# Sequential mutation of a minibinder against RecO

The target is the DNA repair protein RecO from *Christiangramia forsetii*.

Target sequence: MLIHTKAIIISALKYGEADLIVKAYTLSDGLCTYMLKGVLKSRKGKFKASMFQSLTQLEIVANHRGGGKMEYLKEAKVTGNYQSLHTHPIKLAMVMFLAEMLRNAIREEESNEPLFHYLEYSFQFLDSTDKIANFHLLFLLNLTRYLGFQPEMGIKDLPVFNLLDGIFQDFSSNDYCIEGKNVDLLKSFLGTDFDALQYIKMNQTSRNDFLSMLLLYYELHIEGFRKPKSLSVLNEIFG

Starting minibinder sequence: MTEEEKNKAIAEKFRRGVNLESPAFKIFLKLLSDIELLNLINFISEYASEEFYERLIKVVEEVKQ

Predicted structure:
């Protein structure tokens, strides 16, 4: 069945000498895998290898067979021309980390249009911003909304966050309850958008501690979630 | 700030942040596609010191054999 949809590239792996296996999150069909034959050896082909860099935004035409099989991409056009995302080395490190996070966190094969639009907006924002260091913290917190385990902020200001249940509460009830600086940061980030990044002041220790808390939260709520391999490099760059 | 001054500051921040000898940095380089790696190399070649560029290239050659 021919489909026309938007897509965001999650990964591209070499297969043999000339081919790519591309994983993309699509607006219409969710997470899909495409086989691109000959793309690495064709100078004049319709597909450029640069189109399949991590988090590239595309419009695509594909022939979908379904049933979890590799699909065949017929046409692609870049729709979100990034100005710096792939050339700025610190943004590139962030892109690699975020692409790994998405690869490990997104398990649904069905479409989730709000999630797609959130990703589309988020990466366009990352491309345009000079305030990079805390982007992933707010991005990953807000992503939980679209994945179904956003922290529940009640009416009352409560001092403990229960990572296991995703709620704020009065006292520690299990080994996954936290309090202190990370809870304060969590409260300050909930309900904010990326415009708030320009006002955030955090040191490396606080940033790393909060990120570690977020990754544990993901581990508790996503079966089989694994921390990205690029985590340590990201933490080093923002030190 | 000019674009060139911004890019030199970005290159210096990258240089200060990475440990070229670390396994984590080598894993990062392995995760990059050929195009992404070329983008990194070109940026560092243009905006960072020659010394840092040469040290980066040695690590890239080690990783990409």
């Amino acid at each position: 069945m021919l489909i026309h949809t938007k897509a965001i590239i999650i990964s591209a792996l070499k297969y043999g000498e000339a081919d790519l296996i591309v994983k993309a999150y699509t607006l219409s069909d969710g997470l899909c895998t495409y086989m691109l034959k000959g793309v690495l050896k064709s100078r004049k082909g319709k597909f450029k290898a640069s189109m399949f860099q991590s988090l590239t935004q595309l419009e695509i035409v594909a022939n979908h067979r379904g049933g979890g099989k590799m699909e065949y991409l017929k046409e692609a056009k870049v729709t979100g021309n990034y100005q710096s995302l792939h050339t700025h080395p610190i943004k590139l490190a962030m892109v690699m980390f975020l692409a790994e996070m998405l690869r490990n966190a997104i398990r649904e094969e069905e479409s989730n249009e709000p999630l797609f639009h959130y990703l589309e907006y988020s990466f366009q924002f990352l491309d345009s911003t000079d305030k990079i260091a805390n982007f992933h913290l707010l991005f990953l917190l807000n992503l939980t909304r679209y994945l179904g385990f956003q922290p529940e902020m009640g009416i009352k200001d409560l001092p403990v966050f229960n990572l296991l249940d995703g709620i704020f509460q009065d006292f520690s009830s299990n080994d996954y309850c936290i309090e202190g600086k990370n809870v304060d940061l969590l409260k300050s980030f909930l309900g904010t958008d990326f415009d708030a990044l320009q006002y955030i002041k955090m040191n490396q220790t606080s940033r790393n501690d909060f990120l570690s808390m977020l990754l544990l939260y993901y581990e508790l709520h996503i079966e089989g979630f694994r921390k990205p391999k690029s985590l340590s490099v990201l933490n080093e760059i923002f030190g | 700030m000019t674009e060139e001054e911004k890019n030199k500051a970005i290159a210096e921040k990258f240089r200060r942040g990475v440990n070229l000898e670390s396994p984590a940095f080598k894993i990062f380089l392995k995760l990059l596609s050929d195009i992404e790696l070329l983008n990194l190399i070109n940026f560092i070649s243009e905006y960072a010191s020659e010394e840092f560029y040469e040290r980066l290239i040695k690590v890239v050659e080690e990783v990409k054999q």

All structures and binding effects described here are computed predictions, and none has been tested by experiment.

## Step 1: A24E+D34Y

Within the binder, the A24E+D34Y change greatly decreases predicted affinity. In helix 2, Ala24 rests against target Ser232 and Val233; glutamate loses Val233 and brings a negative charge close to target Glu236. In helix 3, tyrosine removes the salt bridge from Asp34 to target Lys14 and forms no stable contact instead. Either mutation could be responsible, and the starting design remains the reference.

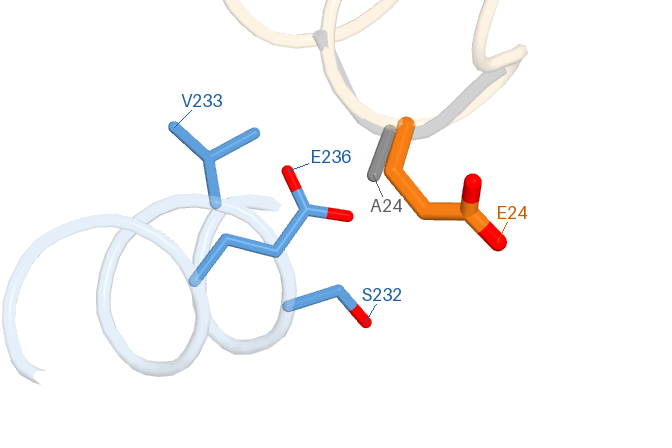
A24E beside target Ser232, Val233 and Glu236, with the old side chain in gray, the new one in orange and target residues in blue. In every panel, a dashed line is a polar contact in that particular model; the description keeps to bonds found in a majority of the models.

## Step 2: F14M

Computed scoring of F14M places it far below the reference. Phe14, in binder helix 1, lies against the nonpolar Pro89, Ile90 and Ile237 of RecO, whereas the methionine variant cannot be positioned reliably. A flexible chain may be a poor substitute for a broad, rigid ring on this surface. Phe14 is retained.

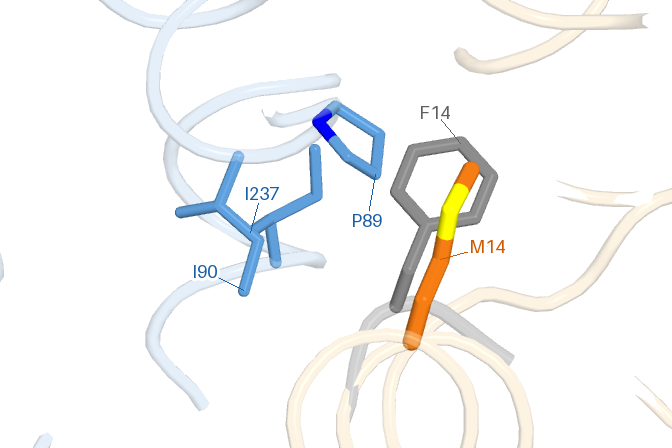
F14M with target Pro89, Ile90 and Ile237.

## Step 3: A24F

After A24F, the binder is expected to lose affinity relative to the reference. The ring touches target Ser232 but not Val233. Elsewhere, binder Phe14 and Ile35 part from target Ile237 and Ser50, respectively, and binder Asn39 loses its hydrogen bond to the backbone of target His86. These scattered losses suggest that bulk at position 24 shifts the way the binder sits, and the mutation is dropped.

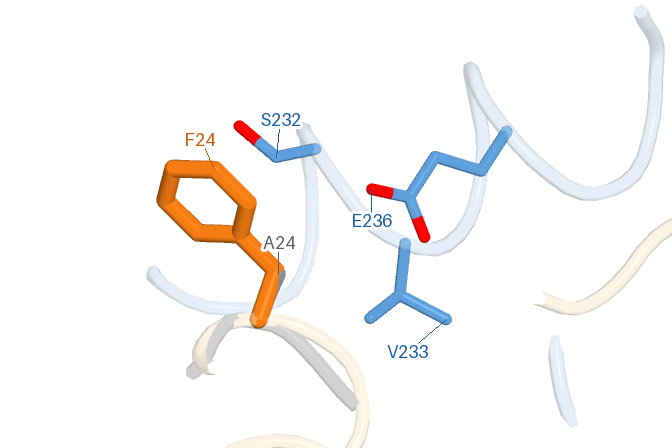
A24F with target Ser232, Val233 and Glu236.

## Step 4: F14G

For F14G, the predicted consequence is much weaker binding. Glycine removes the entire side chain that meets target Pro89, Ile90 and Ile237, and no dependable bound arrangement emerges. Glycine also tends to destabilize helices, but since helix-friendly methionine fares badly too, loss of the ring is the likelier common cause. The reference is unchanged.

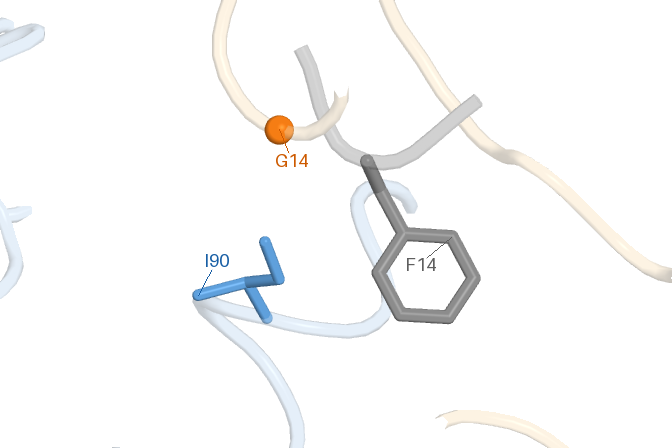
F14G near target Ile90, with the old binder superimposed on the new pose.

## Step 5: G17T

The G17T change decreases the binder's modelled affinity. Gly17, in helix 1, only grazes target Glu236 and Ile237. Threonine settles against Ile237, and binder Leu31 reaches target Lys229, but binder Phe14 loses target Ile90 and Ile237, and binder Glu36 loses target Gln53. The branched side chain may gain its contact at the expense of the more valuable ring. It is not adopted.

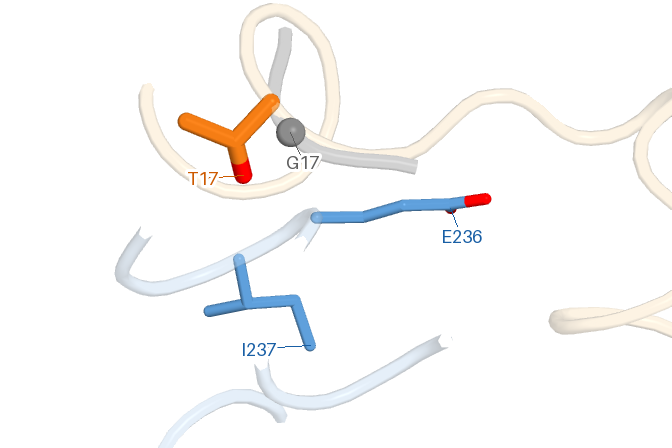
G17T with target Glu236 and Ile237.

## Step 6: I35V

Prediction places I35V above the reference. At this helix 3 position, valine meets the same target residues as isoleucine, namely Ala49, Ser50 and Gln53, so the contacts do not explain the gain. A similarly branched side chain, smaller by one carbon, may simply fit more easily. The I35V design becomes the reference.

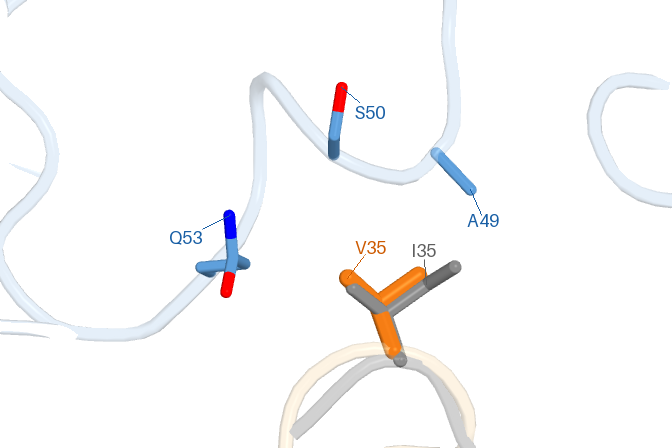
I35V with target Ala49, Ser50 and Gln53.

## Step 7: D34W

After D34W, the binder is predicted to show a large loss in affinity. Tryptophan cannot replace the salt bridge to target Lys14 and finds no lasting partner. Binder Ala24 and Leu40 also lose target Ser232 and Pro89, respectively. As the tyrosine of step 1 hints, this site appears to need a complementary charge more than aromatic surface. Asp34 stays.

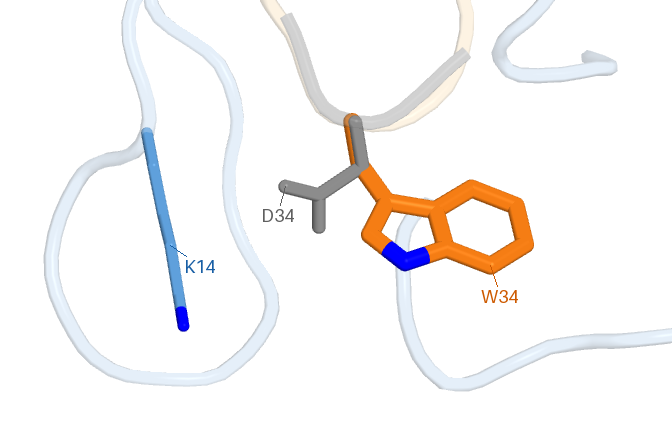
D34W with target Lys14.

## Step 8: F43W

With F43W, predicted binding holds at about the reference level. Phe43, in binder helix 3, leans on target Pro89; tryptophan preserves this contact and extends to target Thr87. Either ring seems adequate against the proline, and the added contact brings no evident benefit. The reference keeps phenylalanine.

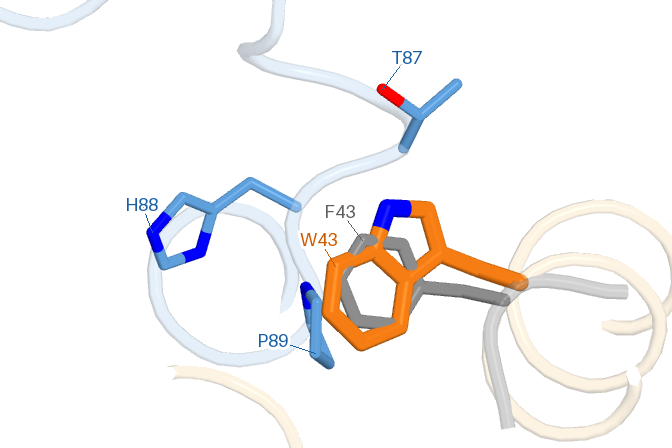
F43W with target Thr87, His88 and Pro89.

## Step 9: G17K+A24S

Within the binder, the G17K+A24S change increases predicted affinity. Where glycine scarcely reaches the target, Lys17 lies along Ile237 and hydrogen-bonds to the backbone of target Gly239. Ser24 exchanges alanine's contacts with target Ser232 and Val233 for a hydrogen bond to target Glu236. The new interactions apparently outweigh these losses and the separation of binder Phe14 from target Ile90 and of binder Leu40 from target Pro89. This step cannot apportion the gain, and both mutations join I35V in the reference.

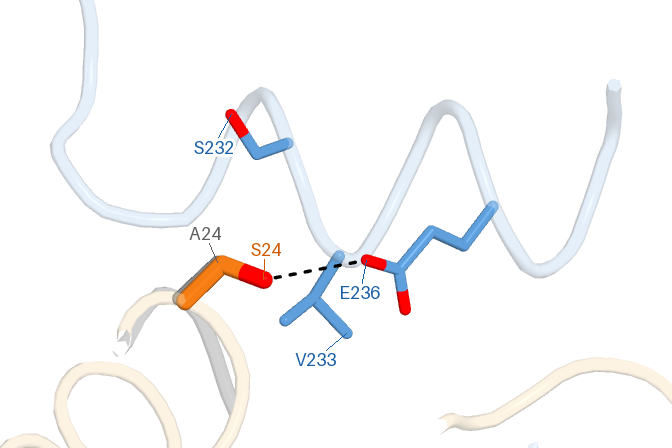
A24S with target Ser232, Val233 and Glu236.

## Step 10: D34G

Computed scoring puts D34G below the reference. The salt bridge to target Lys14 disappears, and a new contact between binder Glu36 and target Met96 does not make up for it. Because very small and very large replacements both do worse, the missing charge is the most plausible shared explanation. Asp34 is again retained.

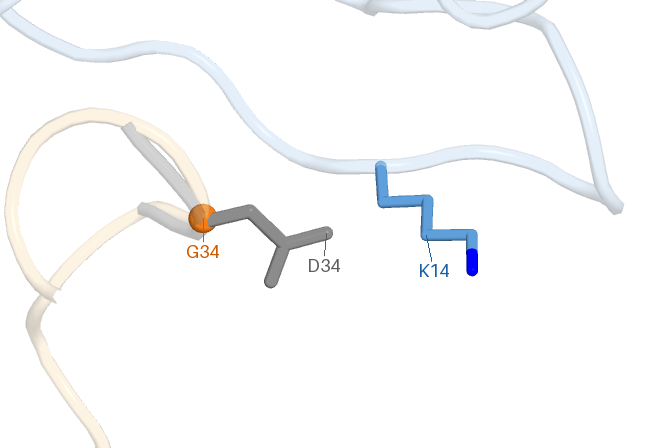
D34G with target Lys14.

## Step 11: F14I+F28V

After F14I+F28V, the expected affinity falls far below that of the reference. Beforehand, Phe14 touches target Pro89 and Ile237, while Phe28, in helix 2, covers target Ala93, Met96 and Val233. With the smaller, branched residues, the binder's placement becomes uncertain. Hydrophobic character alone thus seems insufficient, although the sensitivity of position 14 leaves the cost of F28V unknown. Neither mutation is kept.

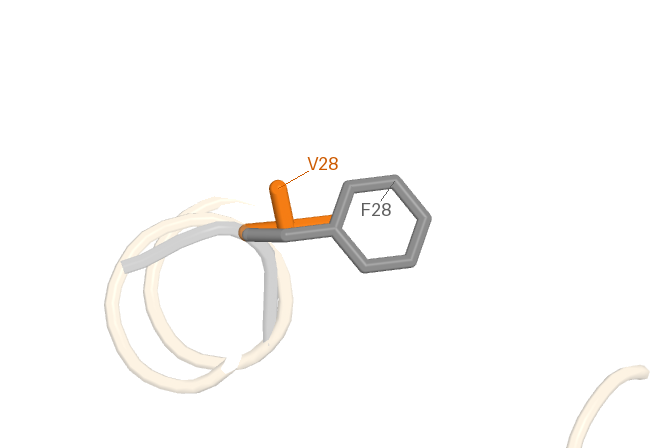
F28V, with the old binder superimposed on the new pose and no target residue near enough to draw.

## Step 12: E4T+N42D

For E4T+N42D, the modelled consequence is slightly weaker binding. Neither position 4 in helix 1 nor position 42 in helix 3 engages RecO consistently, before or after mutation. Binder Phe14, Ser24 and Glu36 actually gain contacts with target Ile90, Ser232 and Met96, respectively, so the contacts leave the small decline unexplained. The reference stands.

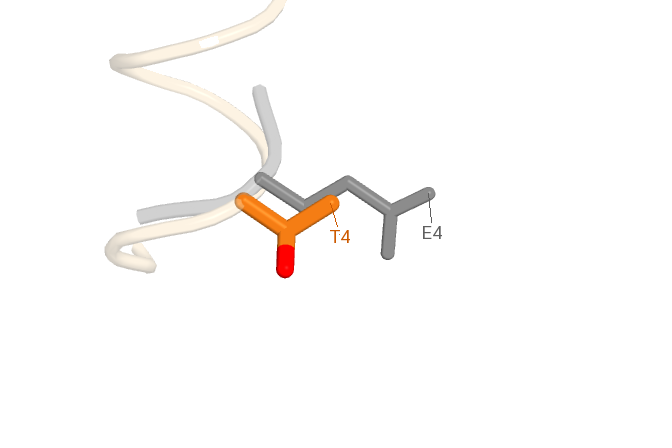
E4T, with no target residue near enough to draw.

## Step 13: K17S

The K17S change decreases the binder's predicted affinity. Serine still touches target Ile237 but loses the hydrogen bond to the Gly239 backbone. A new hydrogen bond from binder Ser22 to target Glu236 and a contact between binder Ser24 and target Ser232 do not compensate. Together with the threonine result, this suggests that lysine offers reach, or perhaps charge, that short hydroxyl side chains lack. Lys17 is retained.

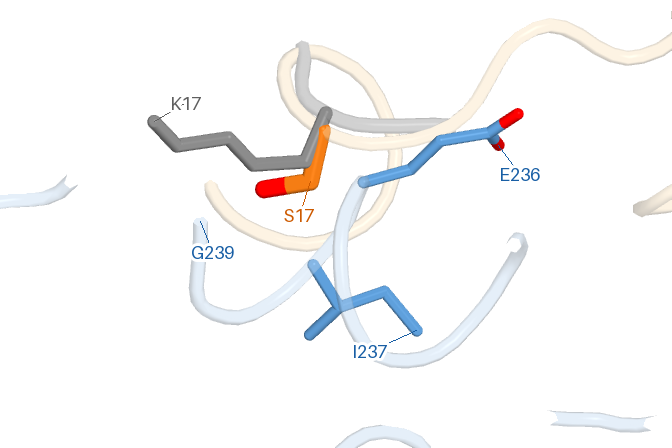
K17S with target Glu236, Ile237 and Gly239.

## Step 14: I44F

Modelling places I44F above the reference. Ile44, in binder helix 3, has no persistent contact with RecO, whereas phenylalanine reaches target Pro89. Binder Leu40 also gains target Pro89 and Leu92, and binder Leu31 gains target Glu100. Aromatic rings pack well against proline, and this one plausibly extends the nonpolar cluster around it. The mutation is carried forward.

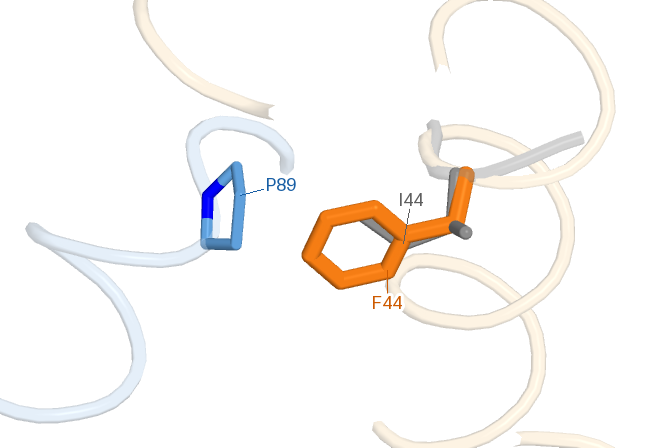
I44F with target Pro89.

## The resulting design and the preferences of RecO

The best design is G17K+A24S+I35V+I44F, which is predicted to bind far better than the starting design and has a confidently modelled interface.

Final sequence: MTEEEKNKAIAEKFRRKVNLESPSFKIFLKLLSDVELLNLINFFSEYASEEFYERLIKVVEEVKQ

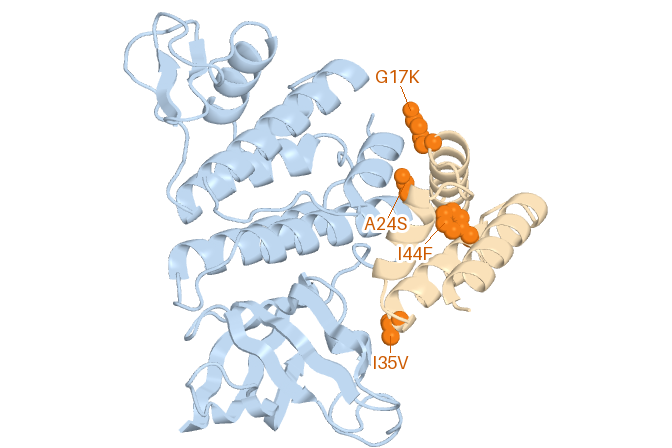
The final complex, with RecO in pale blue, the binder in pale orange and the side chains that differ from the start as orange spheres.

The predictions favor aromatic side chains against the nonpolar surface of RecO. Binder Phe14 spans target Pro89 and Ile237, and binder Phe43 and Phe44 also meet Pro89, with tryptophan tolerated at position 43. Binder Phe28 covers target Ala93, Met96 and Val233, although it is never varied alone. In helix 3, aspartate is favored at position 34, opposite target Lys14, and valine is preferred to isoleucine at position 35. Binder Glu36 and Asn39 supply hydrogen bonds in both the starting and final models, but their importance is untested.

Near the target's C-terminus, the predictions favor a long lysine at binder position 17 together with a small serine at 24. Their hydrogen bonds from step 9 are absent from the final model, so the preference is better supported than that explanation for it. The changes to avoid, on these predictions, are removing the ring at position 14, giving up the negative charge at 34, adding bulk at 24 and placing a short hydroxyl side chain at 17. An acidic residue at 24, close to target Glu236, is probably unfavorable as well.